# Nanobody substitutions against a plasmid maintenance system killer protein

The target was a plasmid maintenance system killer protein from Actinomycetes, possibly a single domain of it, and the binder was a nanobody (VHH) of 125 residues.

Target sequence: MIQSFGARETEELFVRGYARRWHPQLCVAATRKLSILDAASSMQDLAAIQSLRLEKLAGKREGTWSIRVNKQWRIVFQWGIDGPEGVELSDYHA

Starting nanobody: QVQLVETGGGLVQTGGSLRLSCKASGRTISDYIMGWFRQAPGKERDFVAKIQLSGIATTYADSVKGRFTISRDNASNMVYLLMNNLKPEDTAVYYCAAQEGRSPLRRSGAGIDYWGQGTQVTVSS

Modelled complex:
């Protein structure tokens, strides 16, 4: 279960299924992926879903992972002791 | 000012199925995160399932994943818990819960605004 969010707008999106910051089609797609993330009990659960394209991010933030929403957008997070932490909808090109 | 009333509990054999219903009154559930919790004798109240405002985001306790399904019907102000392949370990009082949709519903039940009275589910071996 998701323990924390990296941004208030991502939390709003997950709770409501909508946030004004993003286009409605992105809100629907991202909410579906956030639901899968919230439901996961382990990284193995996420890895078993090929369409998520689970990957470890390189660089500054050791232990940061992503799952794909579409060509432009991903959800980034850390896997904490009790589940996903710092969950945030992020633009690939930002 | 939301009242929650659970129905559909009862006695069932191992491997059986039950569907719990939660009728909300006073306000529409469209602005509420809805959930189910359960309490077995001598144990603390445990998280079972939750469903976000949109109905898209659902989460289950590991012990019920793949067997239980939460759903909501905002038009009828109803929340459901379909319980399949029941086990003796599922024996408990089941509570419907409602929380205003400002932050995610937590496993602890902290932040829940309204609780139902509970309905007994007993699974016999």
């Amino acid at each position: 279960m998701i323990q924390s969010f990296g941004a208030r707008e991502t939390e709003e999106l997950f709770v409501r299924g909508y946030a004004r910051r993003w286009h409605p089609q992105l809100c629907v797609a991202a909410t579906r992926k956030l639901s899968i993330l919230d439901a996961a009990s382990s990284m193995q659960d996420l890895a078993a879903i090929q369409s998520l394209r689970l990957e470890k991010l390189a660089g500054k933030r050791e232990g940061t992972w992503s799952i794909r929403v579409n060509k432009q957008w991903r959800i980034v997070f850390q896997w904490g002791i009790d589940g996903p932490e710092g969950v945030e909808l992020s633009d690939y090109h930002a | 000012q939301v009242q929650l009333v659970e129905t559909g509990g009862g006695l069932v054999q191992t491997g059986g199925s039950l569907r719990l219903s939660c009728k909300a009154s006073g306000r529409t559930i469209s602005d509420y995160i809805m959930g189910w919790f359960r309490q077995a004798p001598g144990k603390e109240r445990d998280f079972v399932a939750k469903i976000q405002l949109s109905g898209i985001a659902t989460t289950y306790a590991d012990s019920v994943k793949g067997r239980f399904t939460i759903s909501r019907d905002n038009a009828s102000n109803m929340v459901y818990l379909l319980m399949n392949n029941l086990k003796p370990e599922d024996t408990a009082v089941y509570y419907c819960a409602a929380q205003e949709g400002r932050s995610p519903l937590r496993r602890s039940g902290a932040g829940i605004d309204y609780w139902g009275q509970g309905t007994q589910v007993t699974v016999s071996s």

The site on the target included helical residues E11, F14, V15, R16, V28, T31, R32, S35, D38 and A39, and loop residues M1, I2, Q3, F5, G17 and S41. The starting nanobody met it mainly through CDR2, with contributions from CDR1, CDR3 and the framework. Numbering runs sequentially along each chain and follows no antibody scheme.

All structures and binding effects here were predicted by a model, and none was measured in an experiment. Each variant was built on the baseline, the best design up to that point, and compared with it. Substitutions always refer to the nanobody.

## S54E and R106K

S54E in CDR2, together with R106K in CDR3, underperformed the starting design in silico. S54 had only grazed target R16, G17 and T31, while R106 had brushed target Q3. The model could not place the variant reliably, so there was no evidence that the glutamate paired with the nearby arginine. Neither substitution was kept.

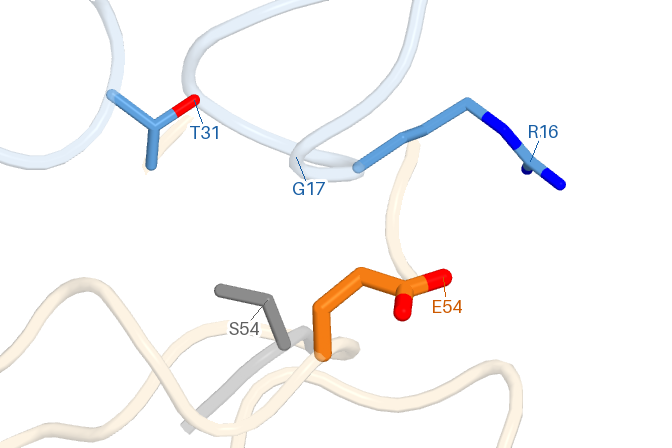
S54E beside target R16, G17 and T31, with the old side chain in gray, the new one in orange and target residues in blue. Dashes in these pictures mark polar contacts in a single prediction; only those that persist from model to model count as bonds in the text.

## I56L

With I56L in CDR2, the nanobody was less likely to bind, by the model. I56 had packed against T31 and R32 on a target helix, whereas the leucine variant's position was uncertain. Leucine has the same size but branches farther from the backbone, which suggested that shape mattered here. Isoleucine stayed.

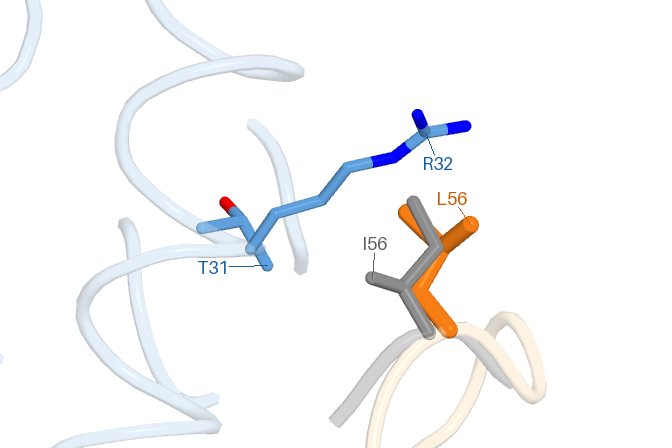
I56L with target T31 and R32.

## K50D and I56T

The CDR2 pair K50D and I56T scored far below the baseline and was dropped. K50 had lain against target M1 and formed a salt bridge with target D38, so aspartate would bring like charges together. Threonine also made position 56 smaller and more polar. Either could have contributed, and no dependable binding geometry emerged.

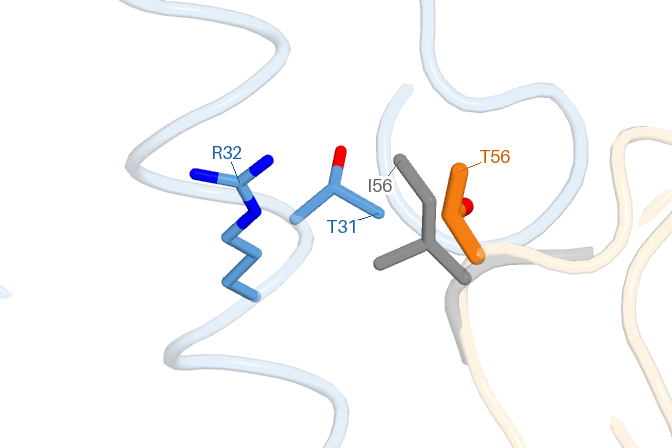
I56T near target T31 and R32, with the variant laid onto the earlier design's pose.

## T58D and G101D

Combining T58D in CDR2 with G101D in CDR3 was predicted to destabilize the complex severely. Both original residues had made hydrogen bonds through their backbones, T58 to target S35 and G101 to target R16. Charged side chains may have disturbed these close approaches, but the new contacts were unresolved. The baseline was unchanged.

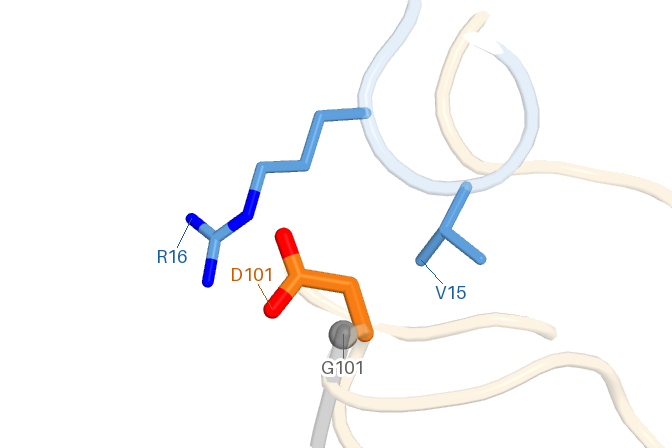
G101D next to target V15 and R16.

## S54N

S54N alone underperformed by a wide margin in silico and was discarded. The light contacts of serine with target R16, G17 and T31 did not explain so large an effect, and the variant could not be positioned with confidence. Possibly CDR2 needed a very small residue at this point.

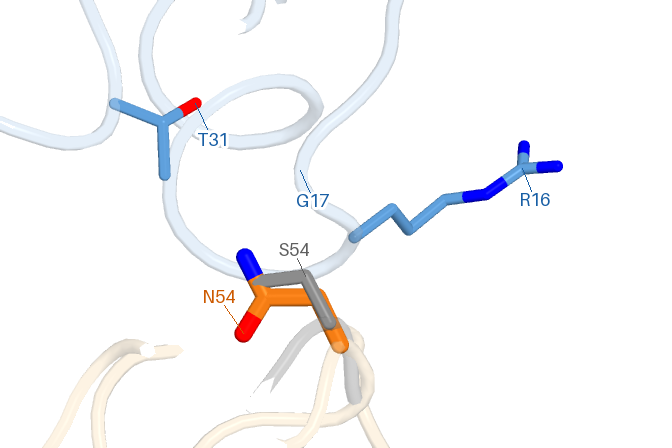
S54N alongside target R16, G17 and T31.

## S103G

The CDR3 substitution S103G was expected to hurt binding. Serine had made only glancing contact with target E11 and V15, and the glycine variant had no well-defined placement. Added flexibility may have loosened the loop beside P104, which packed on the target's hydrophobic residues. Serine was retained.

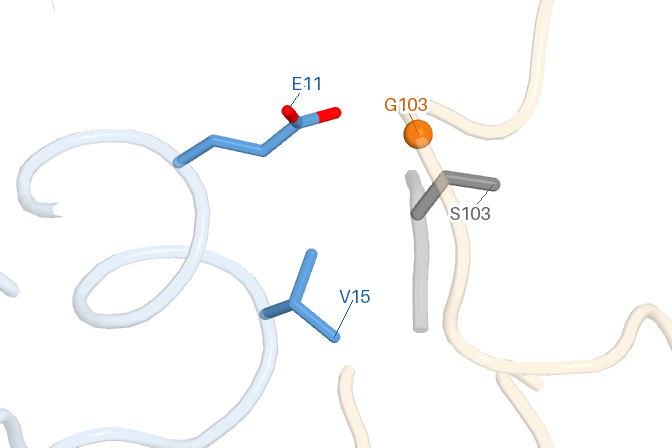
S103G near target E11 and V15.

## I56V

I56V made the nanobody much less likely to bind, by the model. Valine preserves isoleucine's branching but is one carbon shorter, and the packing on target T31 and R32 gave way to an uncertain arrangement. Taken with I56L, this implied that both reach and shape mattered, and I56 remained.

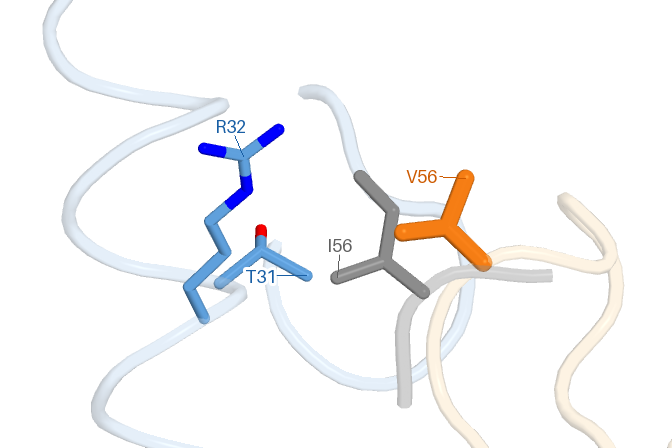
I56V facing target T31 and R32.

## L53I

L53I in CDR2 outperformed the baseline in silico. Like leucine, isoleucine formed a backbone-to-backbone hydrogen bond with target V15 and packed against target R16. The new contact appeared elsewhere, as a salt bridge from nanobody D31 in CDR1 to R16. The altered branching may have helped that arginine settle toward the aspartate. This variant became the baseline.

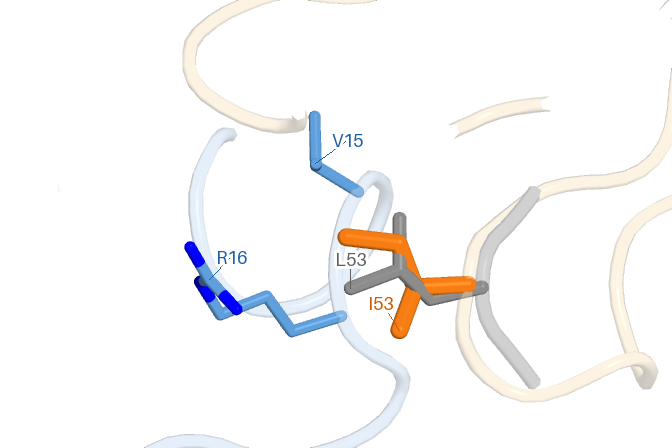
L53I with target V15 and R16.

## G101V

G101V was predicted to destabilize the complex strongly and was not adopted. Glycine's backbone had hydrogen-bonded to target R16, but the valine variant gave no trustworthy interface. Glycine allows close approaches and backbone angles that are difficult for other residues, and valine plausibly interfered with one or both.

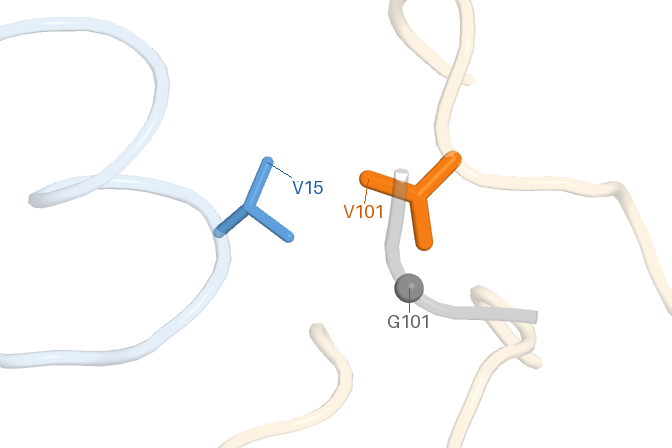
G101V beside target V15.

## P104Y and R107V

The CDR3 substitutions P104Y and R107V together scored well below the baseline. P104 had nestled among target F5, E11, F14 and V15, and R107 had rested on target M1. Tyrosine may have been too bulky, or valine too short, but the ill-defined complex could not distinguish these explanations. Both were set aside.

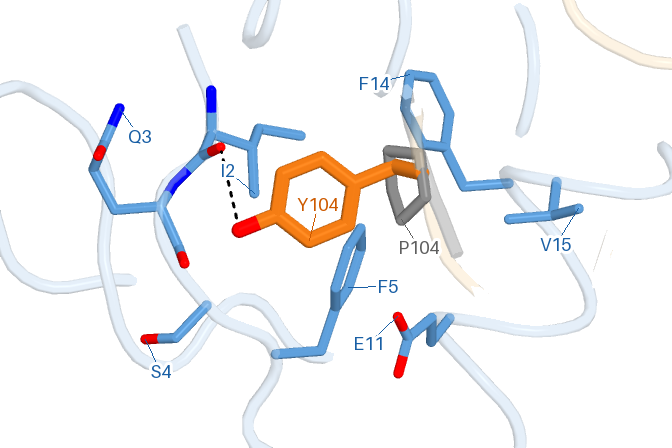
P104Y among target I2, Q3, S4, F5, E11, F14 and V15.

## S54T and P104M

Pairing S54T with P104M was expected to hurt binding substantially, and neither was carried forward. Threonine added a methyl group where serine had skimmed target V15, R16, G17 and T31. Methionine put a long, flexible chain in place of the compact ring against target F5 and F14. Crowding at either position was conceivable, though the model found no convincing fit.

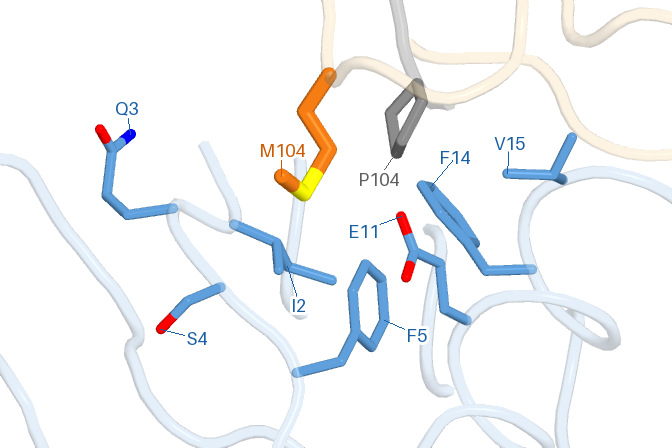
P104M with target I2, Q3, S4, F5, E11, F14 and V15.

## K50R and G101S

A variant carrying K50R and G101S was far less likely to bind, by the model. Arginine kept the charge that had paired with target D38, but with a broader tip near target M1. Serine added a side chain where glycine's backbone had bonded to target R16. The binding mode was unclear, and since G101V had fared poorly alone, the loss could not be assigned to arginine. Both were rejected.

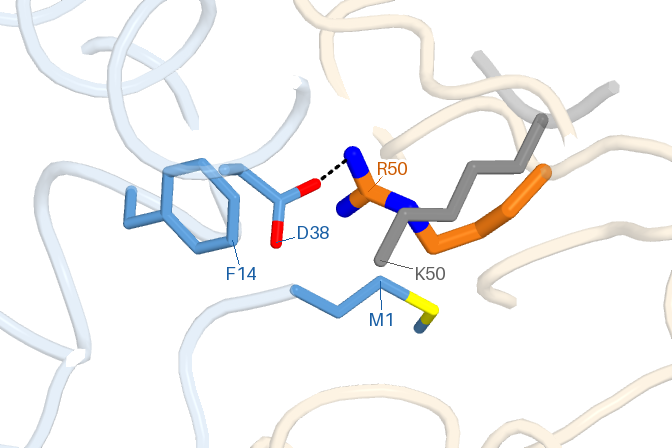
K50R near target M1, F14 and D38.

## Q52Y and P104V

Q52Y in CDR2 and P104V in CDR3 jointly outperformed the baseline by a large margin in silico. Tyrosine packed on target F14 and V15 as glutamine had, offering a ring that probably suited this nonpolar surface better. Valine kept proline's packing on target F5 and F14, gave up that on V15, and met E11 through a backbone hydrogen bond.

Proline lacks a backbone NH, so valine could supply a donor while staying compact and hydrophobic. Neither substitution was tried alone, so the credit belonged to the pair, and both entered the baseline.

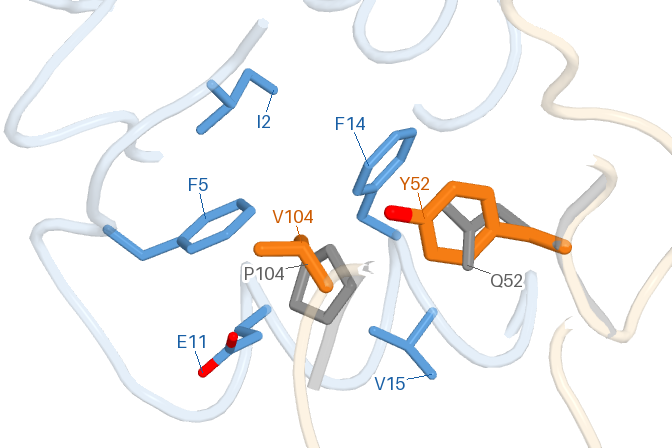
P104V and Q52Y with target I2, F5, E11, F14 and V15.

## T58Y

T58Y in CDR2 was predicted to stabilize the complex and was carried forward. Tyrosine preserved the backbone hydrogen bond that threonine had made to target S35. No new contact accounted for the gain, although the result showed that a large side chain could be accommodated here in the model.

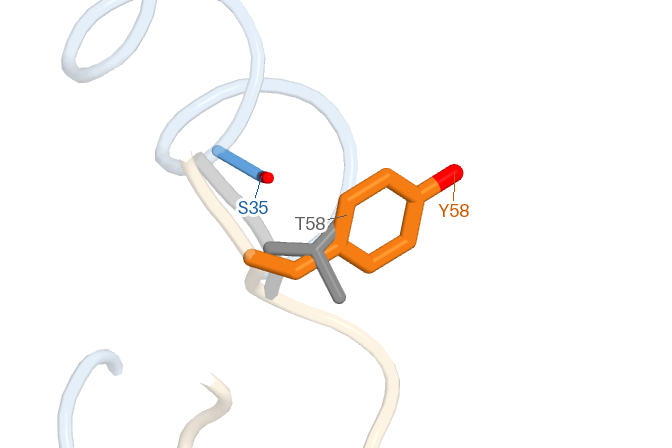
T58Y beside target S35.

## A57Y and G101W

Introducing A57Y in CDR2 with G101W in CDR3 left the nanobody scoring far below the baseline. A57 had been tucked against target F14 and S35, and G101 had bonded through its backbone to target R16. Large rings may have overfilled either space, but no reliable complex was obtained to confirm it. Both small residues stayed.

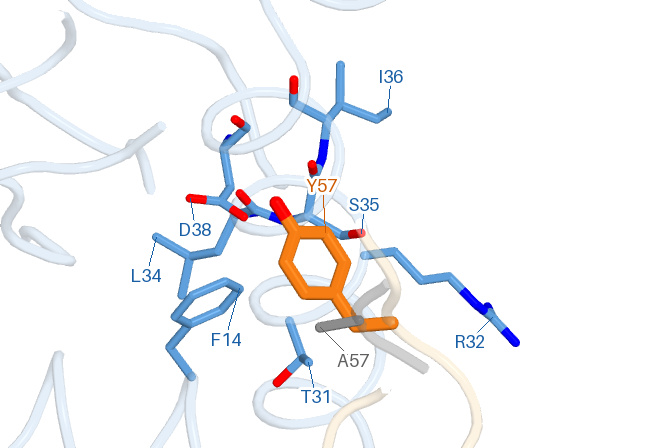
A57Y among target F14, T31, R32, L34, S35, I36 and D38, with the variant laid onto the earlier design's pose.

## R106N

R106N was expected to hurt binding and was not kept. In this baseline, R106 donated a hydrogen bond to the backbone of target Q3, whereas asparagine made no persistent contact with the target. Asparagine can also donate hydrogen bonds, so its shorter reach was a likely cause.

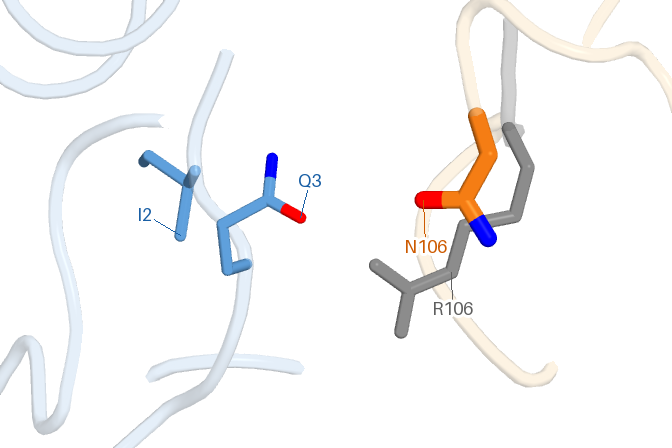
R106N near target I2 and Q3.

## Y52N and I56F

The CDR2 combination Y52N and I56F underperformed heavily in silico. N52 still packed on target V15, but exchanged tyrosine's packing on F14 for a hydrogen bond to that residue's backbone. I56 had covered target V28, T31 and R32, while F56 held no lasting contact, and nanobody A57 lost its packing on target S35. The new polar bond apparently did not offset the lost packing, and the pair was dropped.

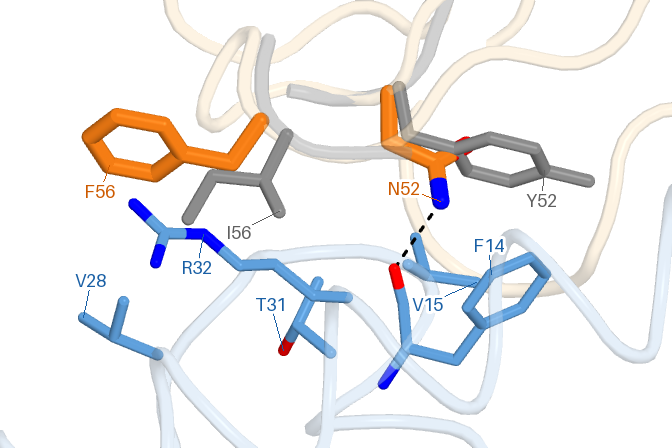
Y52N and I56F with target F14, V15, V28, T31 and R32.

## Final design

The best design carried Q52Y, L53I, T58Y and P104V. It scored far above the starting nanobody, and its interface was predicted with confidence.

Final nanobody: QVQLVETGGGLVQTGGSLRLSCKASGRTISDYIMGWFRQAPGKERDFVAKIYISGIAYTYADSVKGRFTISRDNASNMVYLLMNNLKPEDTAVYYCAAQEGRSVLRRSGAGIDYWGQGTQVTVSS

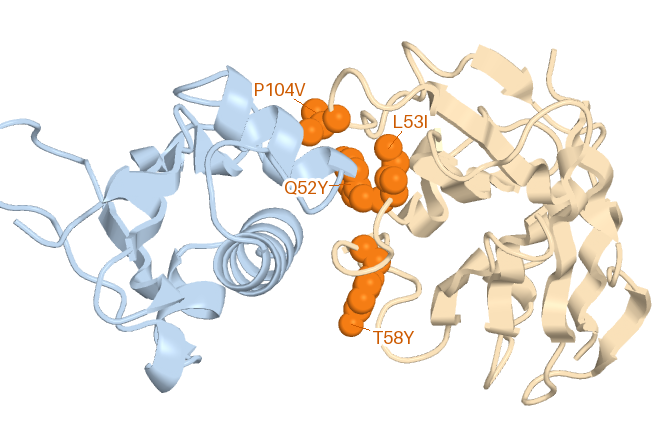
The whole final complex, with the target in pale blue, the nanobody in pale orange and side chains that differ from the start as orange spheres.

## What the predictions favored for this target

The predictions favored nonpolar coverage of target F5, F14 and V15, supplied by nanobody I33, Y52, I53, A57 and V104. An aromatic residue at 52 worked together with a compact one at 104 whose backbone could bond to target E11. Against target V28, T31 and R32, isoleucine at 56 was preferred to both leucine and valine.

Around this packing, the favored design paired nanobody D31 with target R16, and nanobody K50 and T59 with target D38. The long side chain of R106 reached the backbone of target Q3, while F47, K50, T59 and R107 covered target M1. Framework D62 and K65 bonded to target S41 and A39, respectively. Backbone hydrogen bonds from nanobody I53, Y58 and G101 held target V15, S35 and R16.

The predictions argued against replacing G101 or I56, enlarging S54, putting glycine at 103 or shortening R106. Charge reversal at 50, aspartate at 58, asparagine at 52, and larger residues at 57 or 104 also looked unpromising, though each was tried only alongside another substitution.